The target is the superinfection exclusion protein.

Target sequence: MKLRVWHIPQVPGKPFYISVNDIREAKKVMDILAAYDLFQLENNIKPDFCNTSGVQQWDEQRNEWYDWDIETEDDYFNNVDEYLENDEEIQKFSEELFSQLKGAVG

Starting nanobody, numbered sequentially along the chain: QWQLVESGGGLVQAGGSLRLSCTASGFTISSKDMGWYRQTAGNEREWVAFILKNGGTVYADSVKGRFTISRDNAKNTVYLQMNSLKPEDTAVYYCATYDFANDEELSWGQGTPVTVSS

A model of the two together, with the target as the first chain:
């Protein structure tokens, strides 16, 4: 299964794409990019902050990218944060990453 | 089938205000990035404002401080509050969903005309 992160550091703009191996890697990459956008704002490298991102998966039959989703035995998810909300390693990674930023007060 | 219906356009004097509405059917606006565009005769449509799924908003430089985009999820409606209107704001205003992942517009409304007289 082919996955990619797409990220726009400031809307509107062209998406920046990063290939990833799984959804956990996708979440880490998304958090890194968001944290770096905030870092750049806080350090007067970028003048504004309005980013957006997501994950796409490749449809081999249709030869096209579509929004990531996953169906488990009991649940359906189309939101990466919701799917990984109880993943302790991911939450710790994100907390440590954002702890170095003044705007990250949560 | 997705539909977007704009309303609230009309004739107003310079310095006046209007509030545009965009009601969606067939999808939930909170799950999409929503925007307003405008078009004058003989020109390409230009973006005016976006409101993102995450709640972020962004405005074109020409409207910053005068226009405010907002949404009411219970009414499935996006608004554009336009204050301190100028004759150069005269245009047909369109509501749209935008697919930032693929850099393309997905759906458009029919538009609502706004005329600002001097």
């Amino acid at each position: 299964m082919k996955l990619r992160v797409w990220h726009i550091p400031q809307v509107p703009g062209k998406p920046f794409y990063i290939s990833v191996n799984d959804i956990r890697e996708a979440k880490k990459v998304m958090d890194i990019l968001a944290a770096y956008d905030l870092f750049q704002l806080e350090n007067n490298i970028k003048p504004d902050f309005c980013n957006t991102s997501g994950v796409q998966q490749w449809d081999e039959q249709r030869n096209e990218w579509y929004d990531w989703d996953i169906e488990t035995e009991d649940d359906y998810f189309n939101n990466v944060d919701e799917y990984l909300e109880n993943d302790e390693e991911i939450q710790k990674f994100s907390e440590e990453l954002f702890s170095q930023l003044k705007g990250a007060v949560g | 089938q997705w539909q977007l219906v704009e309303s609230g356009g009309g004739l107003v004097q310079a310095g006046g205000s209007l509030r545009l509405s965009c009601t969606a059917s067939g999808f939930t606006i909170s799950s999409k990035d929503m925007g307003w565009y405008r078009q004058t005769a003989g020109n390409e449509r230009e973006w005016v404002a976006f409101i993102l799924k995450n709640g972020g908003t962004v405005y074109a430089d020409s409207v910053k401080g005068r226009f405010t985009i907002s949404r009411d999820n219970a009414k499935n409606t996006v608004y554009l509050q336009m204050n301190s209107l100028k004759p150069e704001d005269t245009a047909v205003y369109y509501c749209a969903t935008y697919d930032f992942a693929n850099d393309e517009e997905l759906s458009w409304g029919q538009g609502t005309p706004v005329t600002v007289s001097s």

Every structure here, and every verdict on whether a substitution strengthens binding, weakens it or leaves it alone, comes from computation rather than measurement.

What does D33R/A101K/D103L do to the starting nanobody?

Result: Predicted binding is about the same, so the start remains the running best. The binder sits differently, with Arg33 and Lys101 forming salt bridges to target Glu95 and Asp81, respectively. In exchange, it gives up Ala101's contacts with target Trp6, Tyr17 and Gln56, and Asp103's with target Pro15.

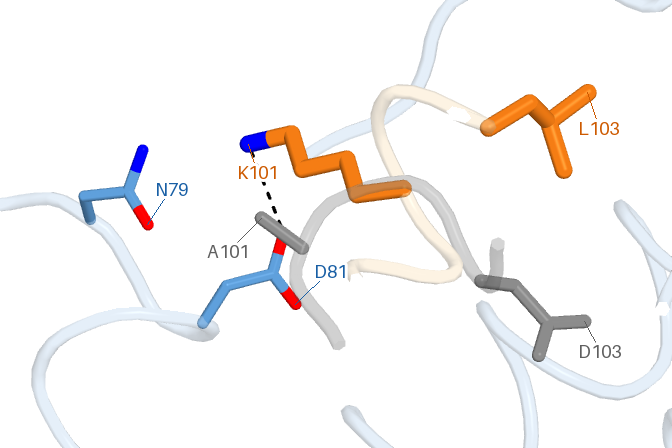
A101K/D103L near target Asn79 and Asp81, with the old binder laid onto the new pose; old side chains are gray, new ones orange and target residues blue. These views use one predicted model apiece and draw its polar contacts as dashes; the text follows the consensus of the predictions, so the two can differ.

How does F50D/N54R/A101I fare?

Result: This candidate is a poorer predicted binder and cannot be placed reliably on the target. In the running best, Phe50 of CDR2 lies against target Val11 and Pro12, while Asn54 hydrogen-bonds to the backbone of target Asn51. A charged aspartate probably suits that nonpolar patch badly, though any of the substitutions could be responsible.

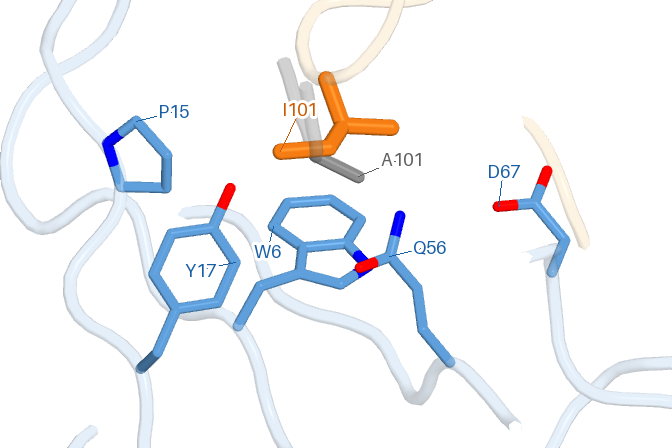
A101I with target Trp6, Pro15, Tyr17 and Gln56.

What about A101V alone, in CDR3?

Result: It is computed to be strongly unfavorable, and no dependable arrangement emerges. Binder Ala101 rests against target Trp6 and Gln56 while its backbone hydrogen-bonds to target Tyr17. The branched valine may be too bulky for so close an approach.

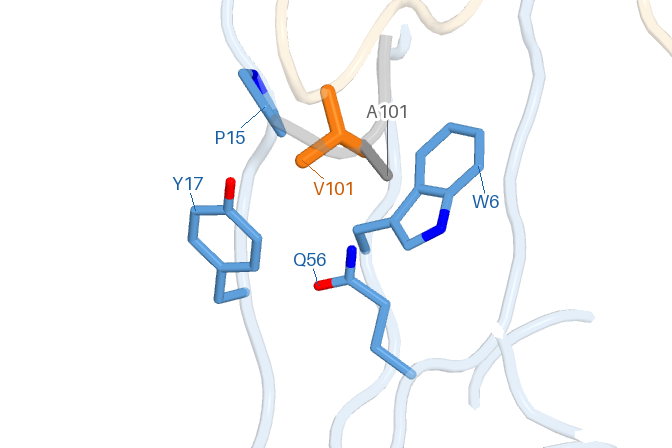
A101V with target Trp6, Pro15, Tyr17 and Gln56.

Where does N54L/F100Y/D103S lead?

Result: The candidate is a far poorer predicted binder, with its position unresolved. Binder Phe100 ordinarily nestles among target Trp6, Ile8, Val11, Pro12 and Thr52. Tyrosine's hydroxyl may be hard to accommodate in these largely nonpolar surroundings, but the binder side chains facing target Asn51 and Pro15 change too.

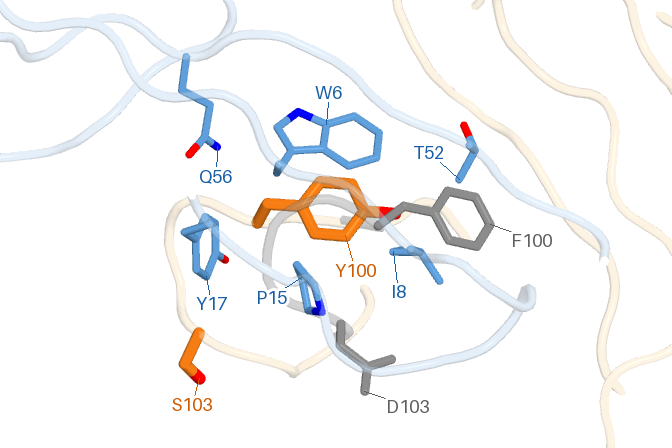
F100Y/D103S near target Trp6, Ile8, Pro15 and Thr52, with the old binder overlaid on the new pose.

And D33F/N54Q/F100Y?

Result: This is also computed to be very unfavorable, leaving no trustworthy contacts to read. Binder Asp33, in CDR1, only grazes target Thr52 beforehand. Tyr100 is shared with the previous candidate, but both also replace binder Asn54, so the cause stays open.

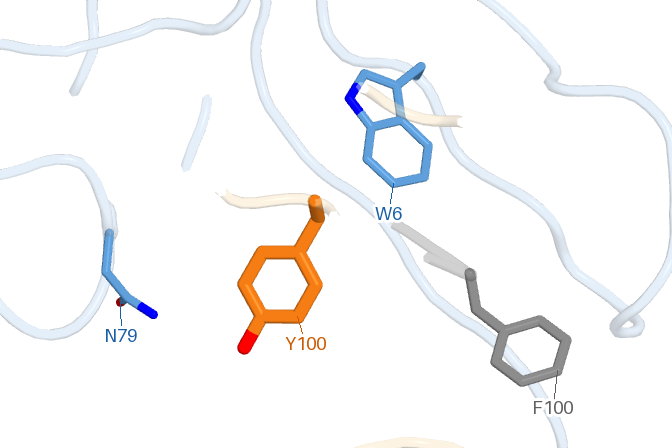
F100Y near target Trp6 and Asn79, with the old binder overlaid on the new pose.

What happens with V58T, in CDR2?

Result: It is computed to be favorable and becomes the running best. Binder Val58 offers only nonpolar contact with target Val11. Threonine keeps that contact, reaches target Cys50 and hydrogen-bonds to target Gln10 and Asp48. Adding a hydroxyl to a similar shape seems to suit this polar edge of the patch, even though binder Ala101 loses touch with target Gln56.

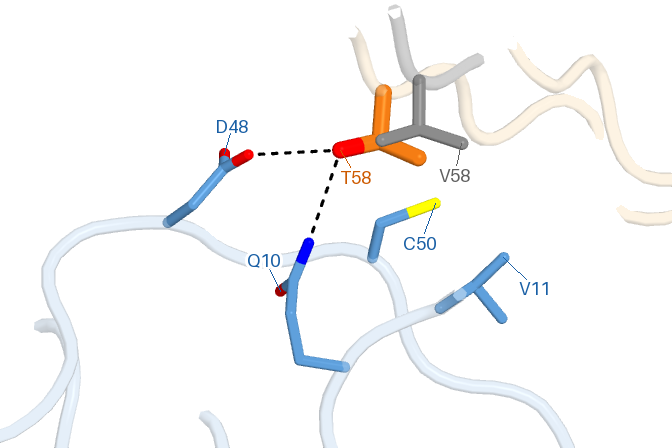
V58T with target Gln10, Val11, Asp48 and Cys50.

With Thr58 carried forward, how does F50W/F100L/A101T compare?

Result: It is a poorer predicted binder, and its pose shifts. Trp50 still covers target Val11 and Pro12, but Leu100 now meets target Trp6 and Pro15, with a backbone hydrogen bond to target Arg4. Thr101 merely brushes target Trp65. The binder's hydrogen bonds to target Tyr17, Gln10 and Asn51 disappear, and new CDR1 contacts with target Asp67 and Thr52 apparently do not compensate.

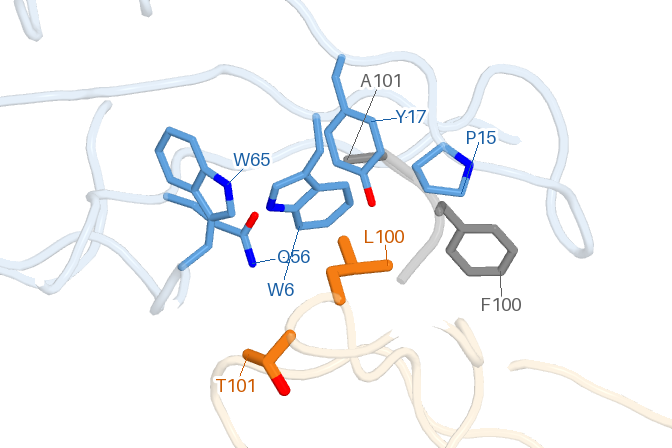
F100L/A101T near target Trp6, Pro15, Tyr17 and Trp65, with the old binder overlaid on the new pose.

What follows from K32R/T58N/Y98D?

Result: The combination is computed to be highly unfavorable and yields no credible complex. Binder Lys32 and Tyr98 have no lasting target contacts to lose. That casts suspicion on replacing Thr58, since asparagine lacks its methyl group and branching, although indirect effects of the other substitutions remain possible.

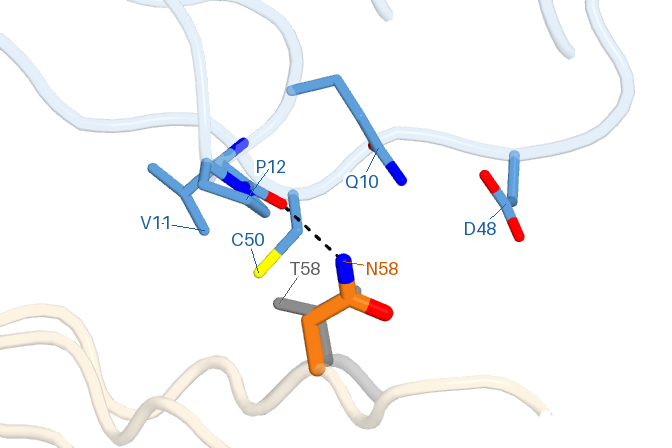
T58N with target Gln10, Val11, Asp48 and Cys50.

What does F100L do by itself?

Result: It is computed to be roughly neutral and is not kept. Of the target residues around the old ring, leucine retains only Ile8. Binder Asp103 gains a salt bridge to target Lys14, while the hydrogen bonds to target Asn51 and Asp48 lapse. An aromatic ring thus appears dispensable here.

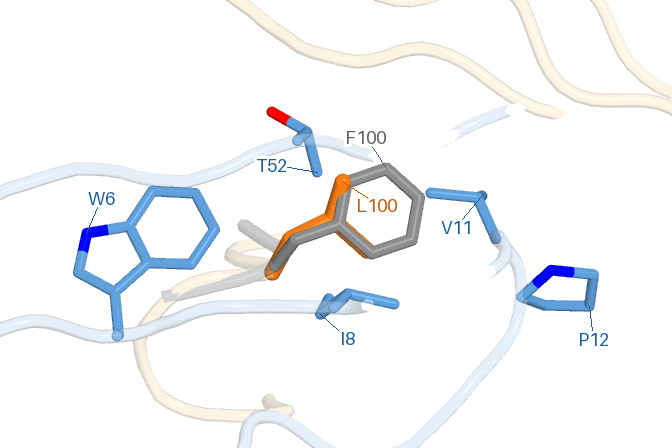
F100L with target Trp6, Ile8, Val11, Pro12 and Thr52.

How does the binder respond to F50L/N102Y/D103Y?

Result: It becomes a much poorer predicted binder, with no settled placement. The substitutions remove the ring lying on target Val11 and Pro12, the amide bonded to target Gln56 and the aspartate beside target Pro15. Adjacent tyrosines might also crowd CDR3, but these effects cannot be separated.

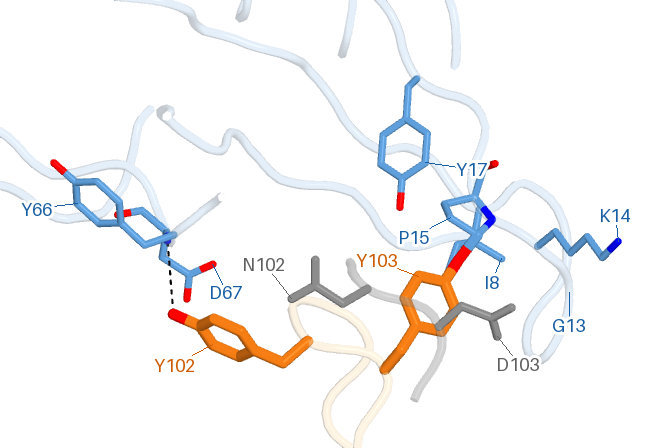
N102Y/D103Y with target Lys14, Pro15, Tyr17 and Tyr66.

What is the effect of N54L alone?

Result: The substitution is computed to be unfavorable. Leucine cannot reproduce asparagine's hydrogen bond to the backbone of target Asn51 and finds no stable partner, while binder Thr58 loses its bond to target Asp48. Both bonds also vanish with the neutral F100L, so their loss is at most a partial explanation.

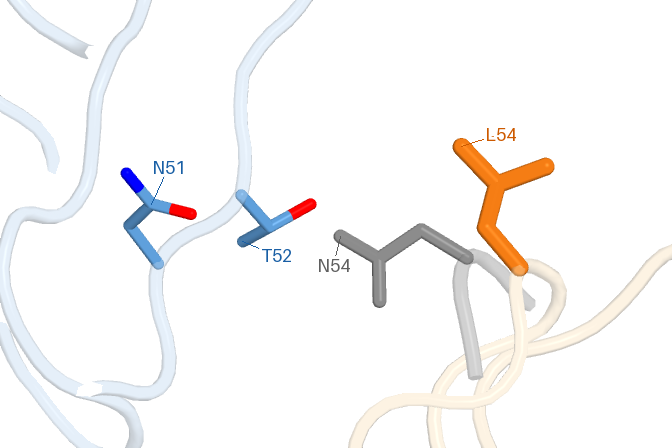
N54L with target Asn51 and Thr52.

How does T57L/Y98K/F100L turn out?

Result: This is a better predicted binder and the new running best. Leu100 sits against target Trp6, Ile8 and Val11, and binder Asn102 gains a hydrogen bond to target Arg4. Leu57 only skims target Cys50, as threonine does, and Lys98 lightly touches target Pro12. With the bonds to target Asn51 and Asp48 again lost, the contacts do not clearly explain the gain.

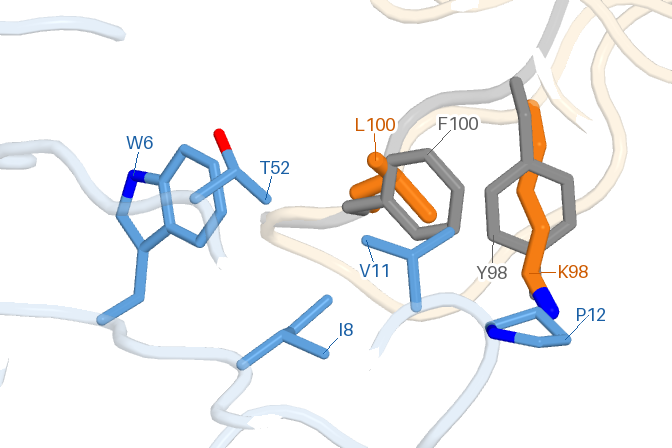
Y98K/F100L with target Trp6, Ile8, Val11 and Pro12.

On that background, what does N102R do?

Result: It is computed to be unfavorable. Binder Asn102 hydrogen-bonds to target Arg4 and Gln56, whereas arginine bonds to the backbone of target Trp65 instead. The short, neutral amide probably fits better than a long, positive side chain near the target's own arginine.

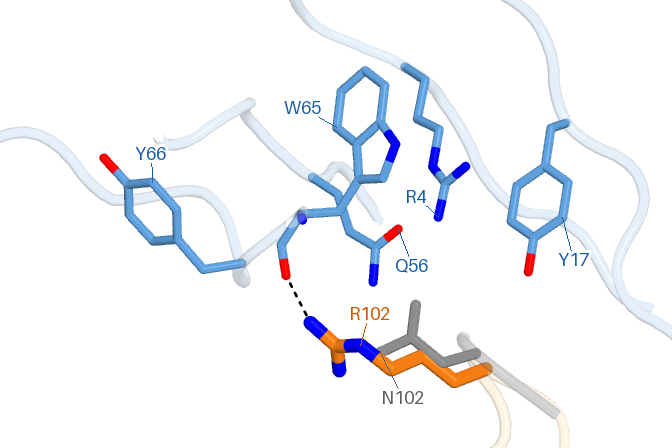
N102R with target Arg4, Gln56 and Trp65.

What comes of N54D/G56R/E105I?

Result: The set is computed to be favorable and joins the running best. Where binder Gly56 only grazes target Cys50, Arg56 hydrogen-bonds to the backbone of target Asn51, the former partner of binder Asn54. Asp54 and Ile105 make no persistent target contact. Binder Lys98 now bonds to the backbone of target Pro12, Leu100 trades target Trp6 for Pro12, and Leu52 leaves target Thr52. The new bonds plausibly help, but no substitution is tested alone.

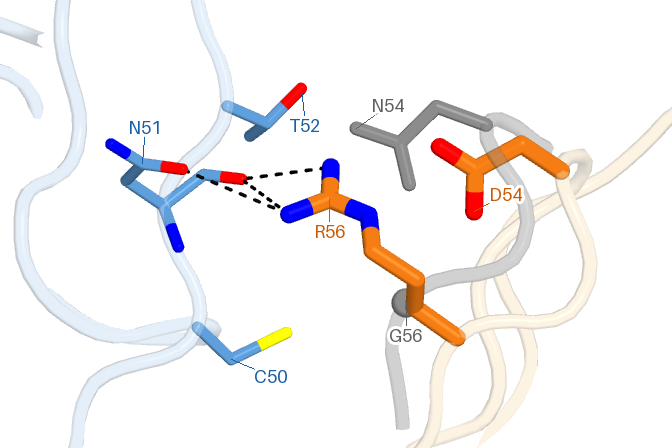
N54D/G56R with target Cys50, Asn51 and Thr52.

From there, how does F50G/L57V/L100Q do?

Result: It is a far poorer predicted binder whose docking is uncertain. Glycine removes binder Phe50's ring from target Val11 and Pro12, and glutamine puts a polar group where Leu100 meets those residues and target Ile8. Losing this hydrophobic cover likely matters more than trimming the peripheral Leu57.

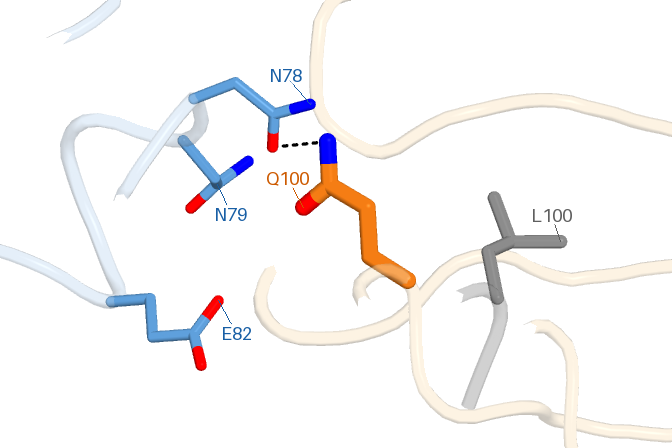
L100Q near target Asn78, Asn79 and Glu82, with the old binder overlaid on the new pose.

What about L52Y/L57W/T58L, all in CDR2?

Result: This candidate is computed to be strongly unfavorable. Tyr52 keeps target Val11 and adds Cys50 and Thr52, hydrogen-bonding to the cysteine's backbone, while Trp57 finds no steady partner. Leu58 preserves threonine's packing but cannot bond to target Gln10. Binder Phe50 and Lys98 both lose target Pro12, and Leu100 loses target Val11. Despite added CDR3 contacts with target Trp6 and Gln56, the larger side chains may disturb the central fit.

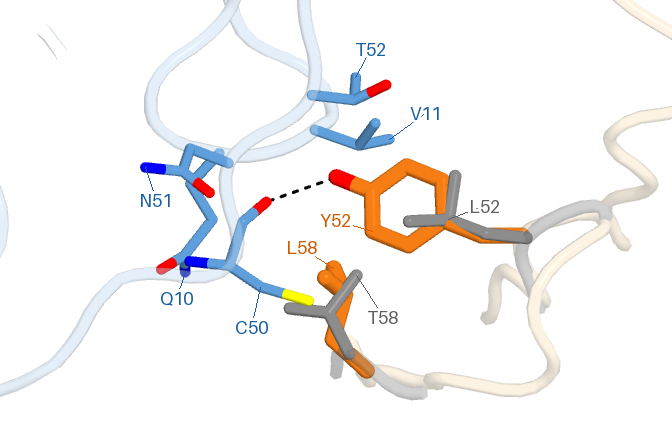
L52Y/T58L with target Gln10, Val11, Cys50 and Thr52.

What does F50R/K98V/L100F bring?

Result: The outcome is a much poorer predicted binder, without a reliable pose. Arg50 brings charge to the position facing target Val11 and Pro12, and Val98 cannot make lysine's hydrogen bond to that proline's backbone. Since phenylalanine and leucine compare evenly at binder position 100 earlier on, the other substitutions are the likelier causes.

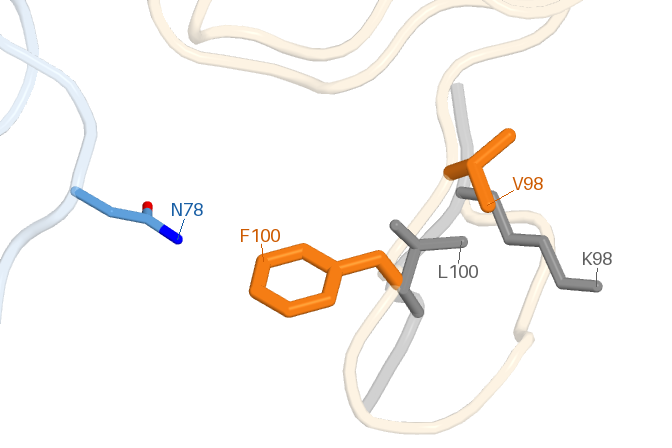
K98V/L100F near target Asn78, with the old binder overlaid on the new pose.

The best design overall carries N54D/G56R/T57L/V58T/Y98K/F100L/E105I. It is a far better predicted binder than the start, and its interface is modelled with confidence.

Final sequence: QWQLVESGGGLVQAGGSLRLSCTASGFTISSKDMGWYRQTAGNEREWVAFILKDGRLTYADSVKGRFTISRDNAKNTVYLQMNSLKPEDTAVYYCATKDLANDEILSWGQGTPVTVSS

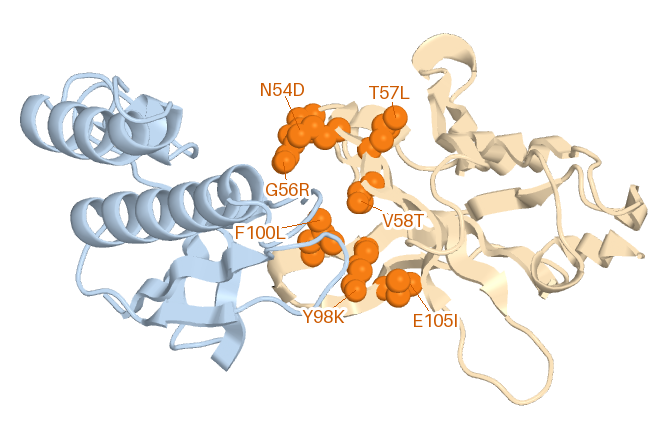
The final complex, with the target pale blue, the binder pale orange and side chains that differ from the start as orange spheres.

The predictions favor a hydrophobic cover over target Ile8, Val11 and Pro12, supplied by binder Trp47, Phe50, Leu52 and Leu100. Next to it, they favor a small alanine at binder position 101, lying on target Trp6 with its backbone bonded to target Tyr17.

Around this center, they favor well-placed polar side chains. Single substitutions support binder Thr58, facing target Gln10, and binder Asn102, facing target Gln56. Binder Arg56 and Lys98, which reach the target backbone at Asn51 and Pro12, are supported only in combination with other substitutions. At the rim, binder Lys64 forms a salt bridge with target Asp48, and binder Asp103 lies against target Lys14 and Pro15.

In the binder, the predictions disfavor valine at 101, arginine at 102 and leucine at 54. On the less direct evidence of combined substitutions, they also argue against charged or smaller residues at 50, polar ones at 100, and extra bulk at 52, 57 and 58 together.